# A minibinder against a Streptococcus treble clef zinc finger protein

The starting design is a 65-residue, three-helix minibinder that sits against a treble clef zinc finger domain-containing protein from Streptococcus, mainly through its second and third helices. All structures and outcomes here are model predictions, not experimental findings.

Target sequence: MPGVNSLDFVKPYLVKEWSVYNNKKVTEVFPNSNKKAYWDCRKCKRYFKASPNERFKGDSCCPYCSGRKCLAGFNTIDTTHPELIKEWDYLNNMLLADPTQLMETSRIKVWWICQNNPEHRYKLPINKRILFEKRGRVPCSICKGLRRKREHYAQYKK

Starting design: MMTEKERELEERFREALRRFMKEYGDDDEDWFDKVMKVFRRWLKNKNKEFAERLLAQLEEKVNKA

On binder helix 3, Phe50, Arg53, Leu54 and Gln57 surround target Tyr90, while Leu58 and Lys61 meet target Leu91. On helix 2, Trp31 and Val35 cover target Met94 and Leu95, and Phe20 of helix 1 reaches target Tyr156. Swaps always refer to the binder.

## Helix 3 and target Tyr90 and Leu91

Step 1 combines Y24W and L58F. Tyr24 on helix 1 grazes target Tyr156, and Leu58 rests on target Leu91. The variant ranks lower than the start. Trp24 meets target Tyr153 and Phe58 adds target Met94, so the contacts do not explain the drop.

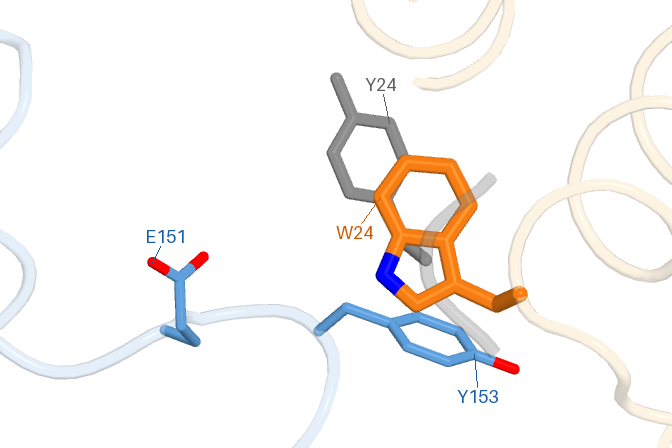
Y24W beside target Glu151 and Tyr153, with the old side chain gray, the new one orange and target residues blue. Here and below, any dashes link polar atoms that lie close in one sampled model; the description keeps to bonds found in a majority of the models.

Step 2 makes R53W, Q57M and L58Y in the starting design. Arg53 and Gln57 lie against target Tyr90, Gln57 also hydrogen-bonds to the target backbone, and Leu58 touches target Leu91. Predicted binding is far weaker. No reliable pose emerges, though losing the glutamine's hydrogen bonds is a plausible cause.

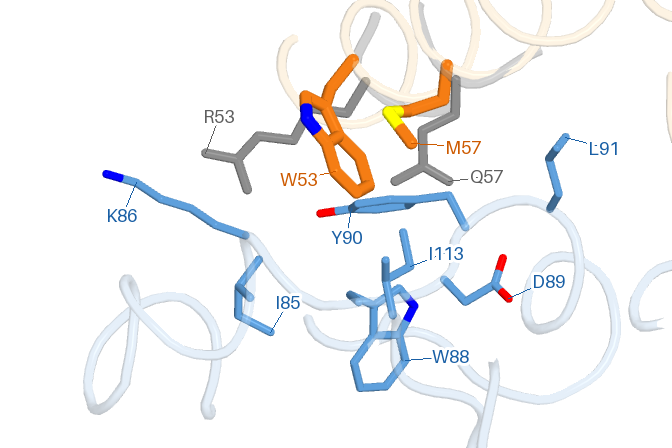
Q57M and R53W, overlaid on the earlier pose, near target Lys86, Trp88 and Tyr90.

## Helix 2 and the following loop

Step 3 introduces R41K on helix 2, where Arg41 has no persistent target contact. The variant ranks higher and becomes the current lead. Lys41 forms a salt bridge with target Asp98. Both side chains are positive, so the shorter lysine probably places its charge better.

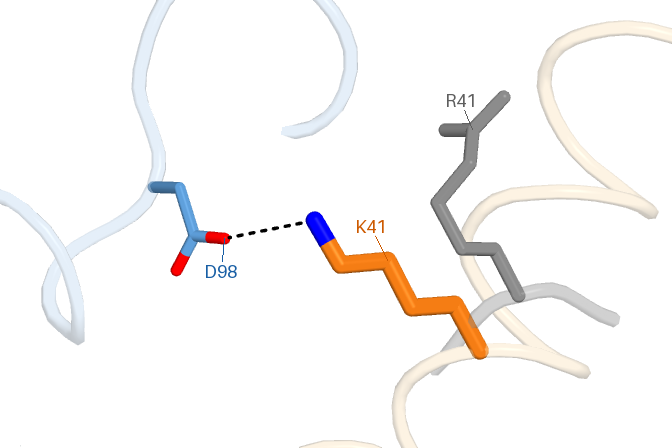
R41K beside target Asp98.

Step 4 brings W31Y, K34R and N47H. Trp31 lies on target Leu95, Tyr156 and Lys157, Lys34 touches target Leu95, and loop residue Asn47 brushes target Thr100. The set is predicted to be advantageous and is carried forward. Tyr31 and Arg34 keep the same partners, while His47 settles against target Thr100. Elsewhere, Asp28 gains a salt bridge to target Lys157, and Arg53 a hydrogen bond to target Tyr90. Fuller loop packing may help, but no swap can be credited alone.

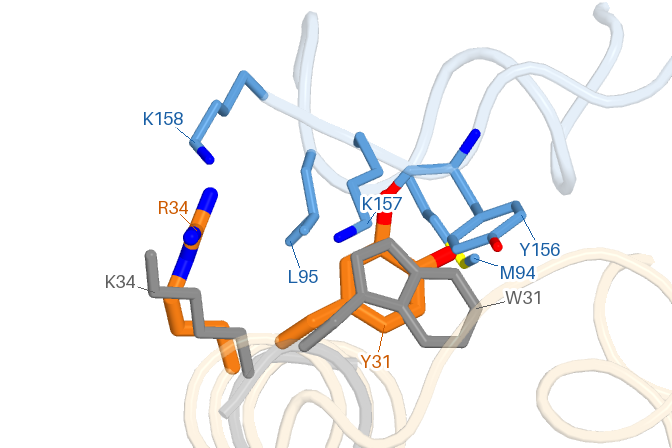
W31Y and K34R near target Leu95, Tyr156 and Lys157.

Step 5 applies K41L and H47K to the partners of target Asp98 and Thr100, respectively. This design is expected to be a weaker binder than the current lead. Leu41 makes no lasting contact, while Lys47 pairs with target Asp98 and hydrogen-bonds to target Thr100. A salt bridge from the loop apparently cannot replace the earlier arrangement.

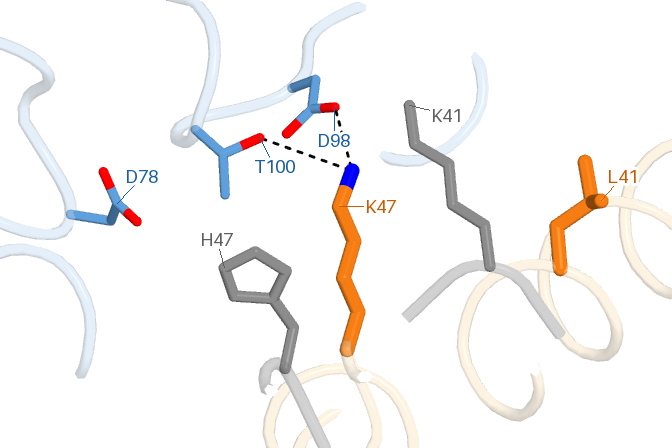
H47K and K41L near target Asp78, Asp98 and Thr100.

## Along helix 3

Step 6 combines H47L, F50I and Q57M. His47 touches target Thr100; Phe50 spans target Asp78, Ile85, Tyr90 and Thr100; and Gln57 bonds to the backbone of target Trp88, Tyr90 and Leu91. The variant ranks far lower. It cannot be placed with confidence, and methionine's lack of an amide is one possible reason.

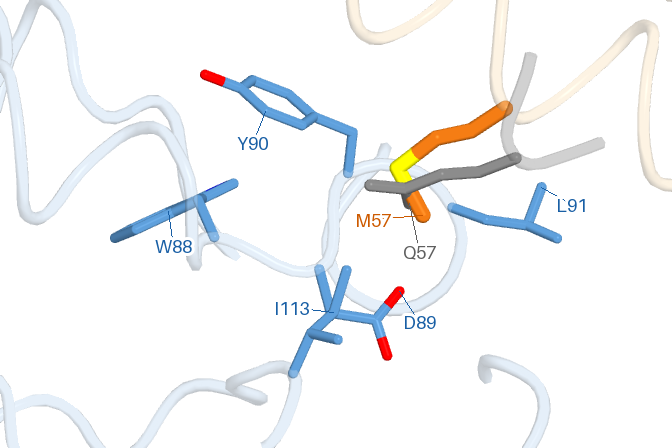
Q57M near target Trp88, Tyr90 and Leu91.

Step 7, K61A, trims a lysine lying on target Leu91. The swap is predicted to be harmless, and the current lead stays. Ala61 touches target Tyr153, and the long charged side chain seems unnecessary. The bridge from Asp28 to target Lys157 disappears, suggesting that it too matters little.

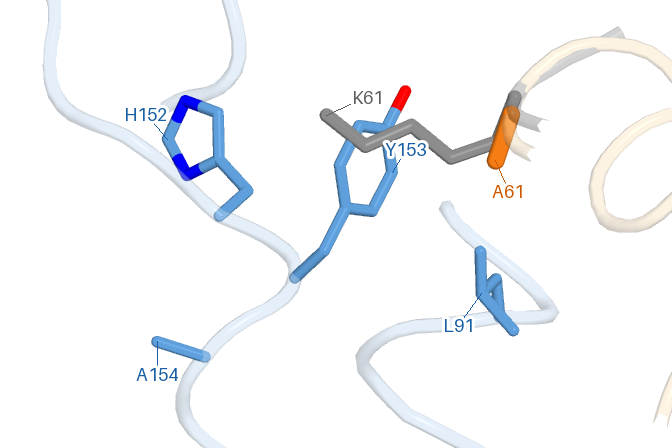
K61A near target Leu91 and Tyr153.

Step 8 makes L58M at another contact with target Leu91. Predicted binding is about the same, so Leu58 remains. Met58 reaches target Leu91 and Met94, while Leu54 loses target Leu91 and Arg53 its hydrogen bond. A flexible hydrophobic chain appears to redistribute the packing without improving it.

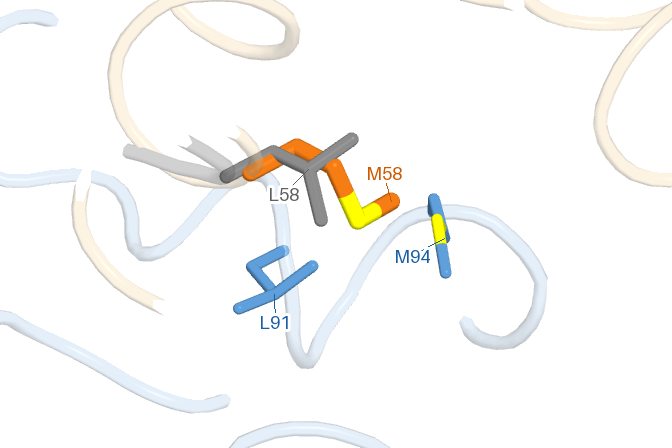
L58M beside target Leu91 and Met94.

## The aromatic contacts and their neighbors

Step 9 introduces F20V, W42H and R53T. Phe20 covers target Leu91 and Tyr156, Trp42 meets target Tyr90, and Arg53 lies along target Lys86 and Tyr90, hydrogen-bonding to the latter. Together they are predicted to be very damaging. Val20 keeps only target Tyr156, Thr53 keeps only packing against target Tyr90, and His42 merely grazes target Asp98 and Thr100. The smaller side chains probably leave the central patch poorly covered.

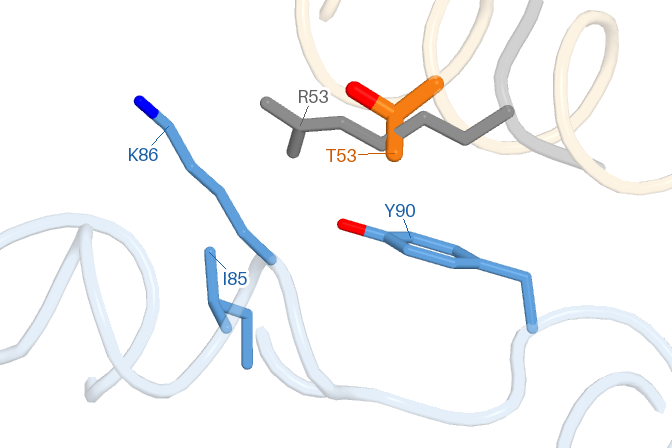
R53T near target Ile85, Lys86 and Tyr90.

Step 10 pairs Y31K with L58F, replacing the ring on target Leu95, Tyr156 and Lys157 and the leucine on target Leu91. A much weaker binder is expected. Lys31 bonds to the backbone of target Gln155 and retains target Tyr156 but loses the other partners, while Phe58 again adds target Met94. Lost aromatic packing at 31, extra bulk at 58 or both may be responsible.

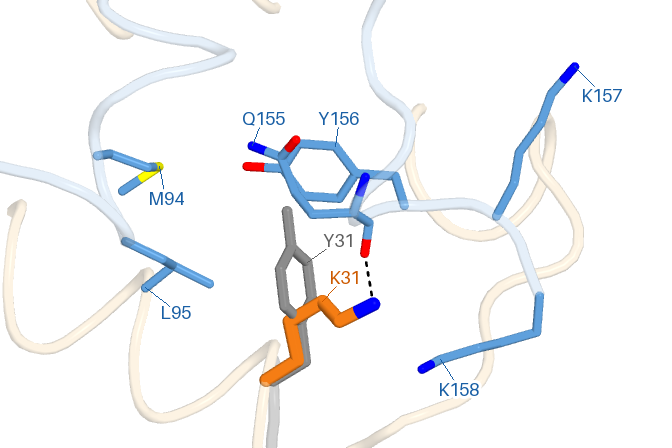
Y31K near target Leu95, Gln155 and Tyr156.

Step 11 makes D26N, V35T and K64F. Loop residue Asp26 has a salt bridge to target Lys157 and a backbone hydrogen bond to target Tyr156. Val35 covers target Met94 and Leu95, and Lys64 on helix 3 has no stable partner. The variant ranks lower. Asn26 only skims the target, Thr35 keeps just target Met94, and Phe64 stays unengaged. Likely costs are the lost charge and a hydroxyl beside a hydrophobic patch.

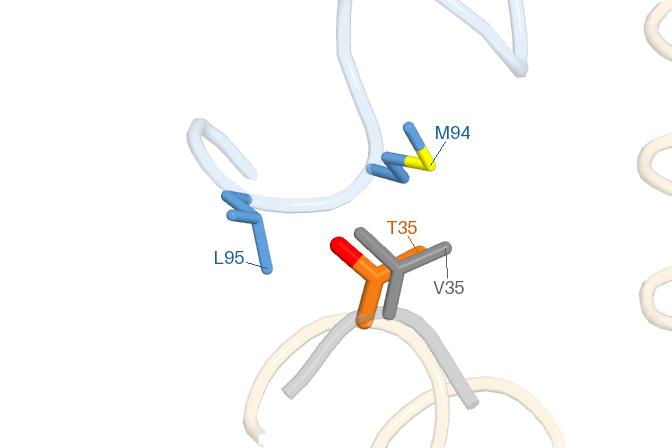
V35T beside target Met94 and Leu95.

## Around target Asp98 and Tyr90

Step 12 applies K41E and Q57G to the salt bridge with target Asp98 and the backbone bonds around target Tyr90. Predicted binding is far weaker. Neither new residue holds a target contact. Glutamate presumably repels the aspartate, and glycine has no side chain to bond with.

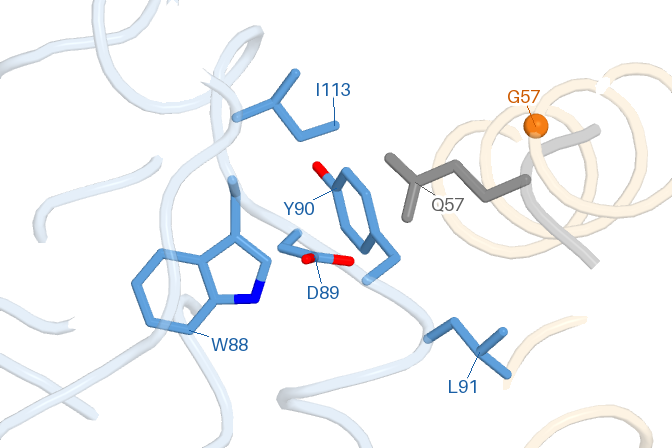
Q57G near target Trp88, Tyr90 and Leu91.

Step 13 combines Y31F, at the ring on target Leu95, Tyr156 and Lys157, with K41F, at the partner of target Asp98. The pair is predicted to be harmful. Phe31 keeps its neighbors and adds target Met94, whereas Phe41 scarcely reaches the aspartate. The missing Lys41 salt bridge is the likelier cause, though it is not isolated.

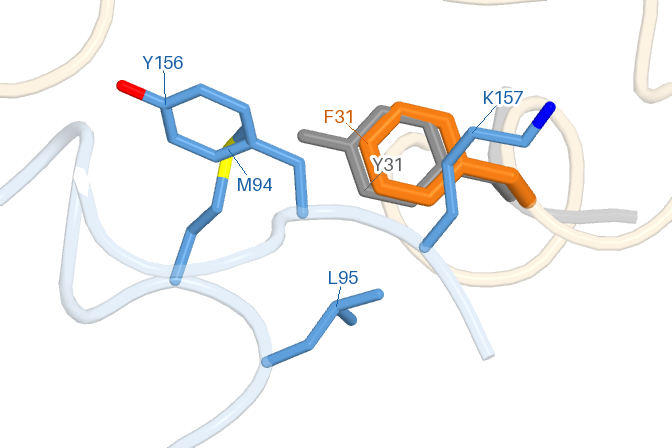
Y31F near target Met94, Leu95, Tyr156 and Lys157.

Step 14 brings G25F and R53W. Loop residue Gly25 brushes target Tyr156, and Arg53 lies along target Lys86 and Tyr90. The design ranks far lower. With no dependable pose the cause is uncertain: phenylalanine may strain the loop, or tryptophan may fit poorly beside target Tyr90.

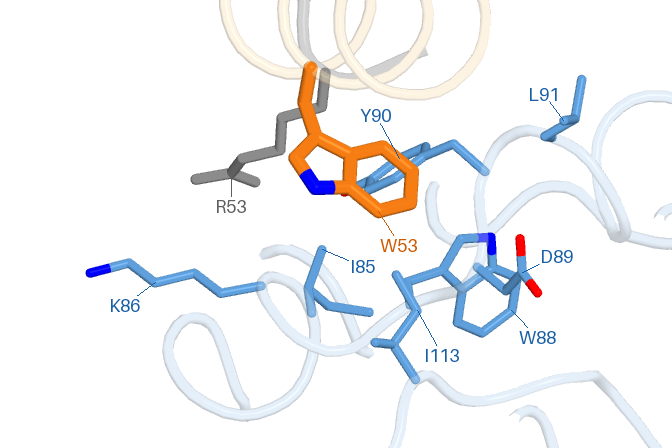
R53W, overlaid on the earlier pose, near target Lys86 and Tyr90.

Step 15 makes Q57L alone, at the residue bonded to the backbone of target Trp88, Tyr90 and Leu91. The swap is predicted to be severely damaging. The binder has no well-defined placement. Leucine is similar in size but its side chain cannot hydrogen-bond, which points to the amide as an anchor and fits the methionine and glycine variants.

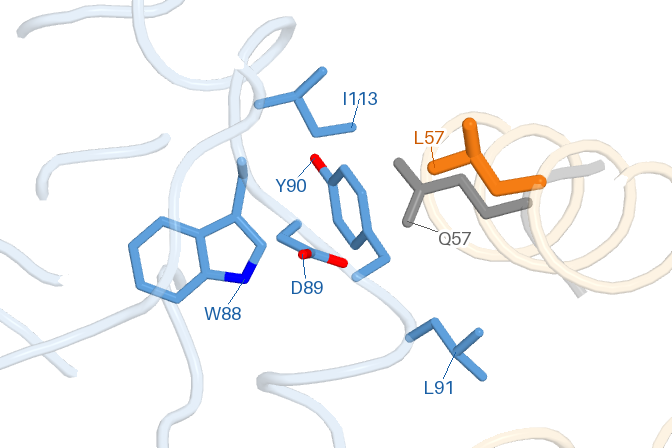
Q57L, overlaid on the earlier pose, near target Trp88, Tyr90 and Leu91.

## The target-facing sides of helices 2 and 3

Step 16 introduces V35A and F50A. Val35 touches target Met94 and Leu95, and Phe50 spans target Asp78, Ile85, Tyr90 and Thr100. Predicted binding is stronger, making this the current lead. Ala35 keeps target Met94, while Ala50 hardly meets the target. Phe13 and Tyr31 now reach target Met94, and Trp42 hydrogen-bonds to target Asp98, although the Asp28 bridge and Arg53 hydrogen bond are lost. Less bulk may let neighbors settle closer, but either swap could be responsible.

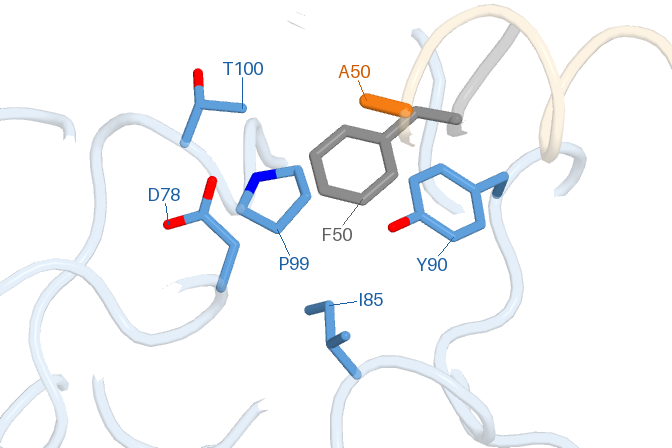
F50A near target Asp78, Ile85, Tyr90 and Thr100.

Step 17 repeats K61A in this new background, where Lys61 touches target Leu91 and Tyr153. The swap is predicted to be tolerated, without gain, and is not kept. Ala61 retains target Tyr153, which Phe20 and Tyr24 also reach, perhaps compensating.

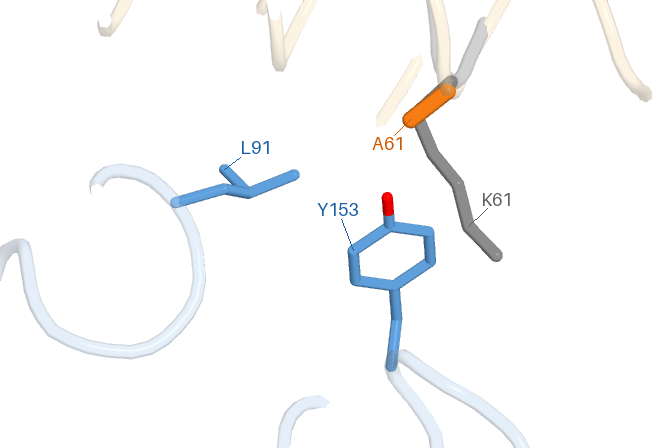
K61A beside target Leu91 and Tyr153.

## The whole interface

The best design comes from step 16. It carries W31Y, K34R, V35A, R41K, N47H and F50A, has a confidently predicted interface and ranks far higher than the start.

Final design: MMTEKERELEERFREALRRFMKEYGDDDEDYFDRAMKVFRKWLKNKHKEAAERLLAQLEEKVNKA

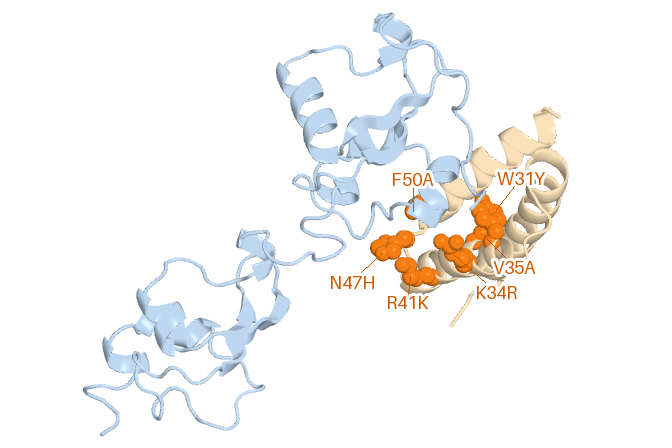
The final complex, with the target pale blue, the binder pale orange and side chains that differ from the start as orange spheres.

The predictions favor a glutamine at binder position 57 to bond with the backbone around target Tyr90, and a lysine at 41 to pair with target Asp98. Single swaps support both. Combined swaps suggest aromatic rings at 20, 31 and 42 to cover target Tyr90, Leu91, Met94, Leu95 and Tyr156, along with Asp26, His47 and Arg53 on the binder. Alanines at 35 and 50 are favored together, position 58 accepts leucine or methionine, and 61 needs no long side chain.

The predictions disfavor replacing Gln57 or removing the positive charge at 41. On the less direct evidence of combined swaps, they also disfavor shrinking the rings at 20 and 42, lysine at 31, threonine at 35, and aromatic side chains at 53 or 58.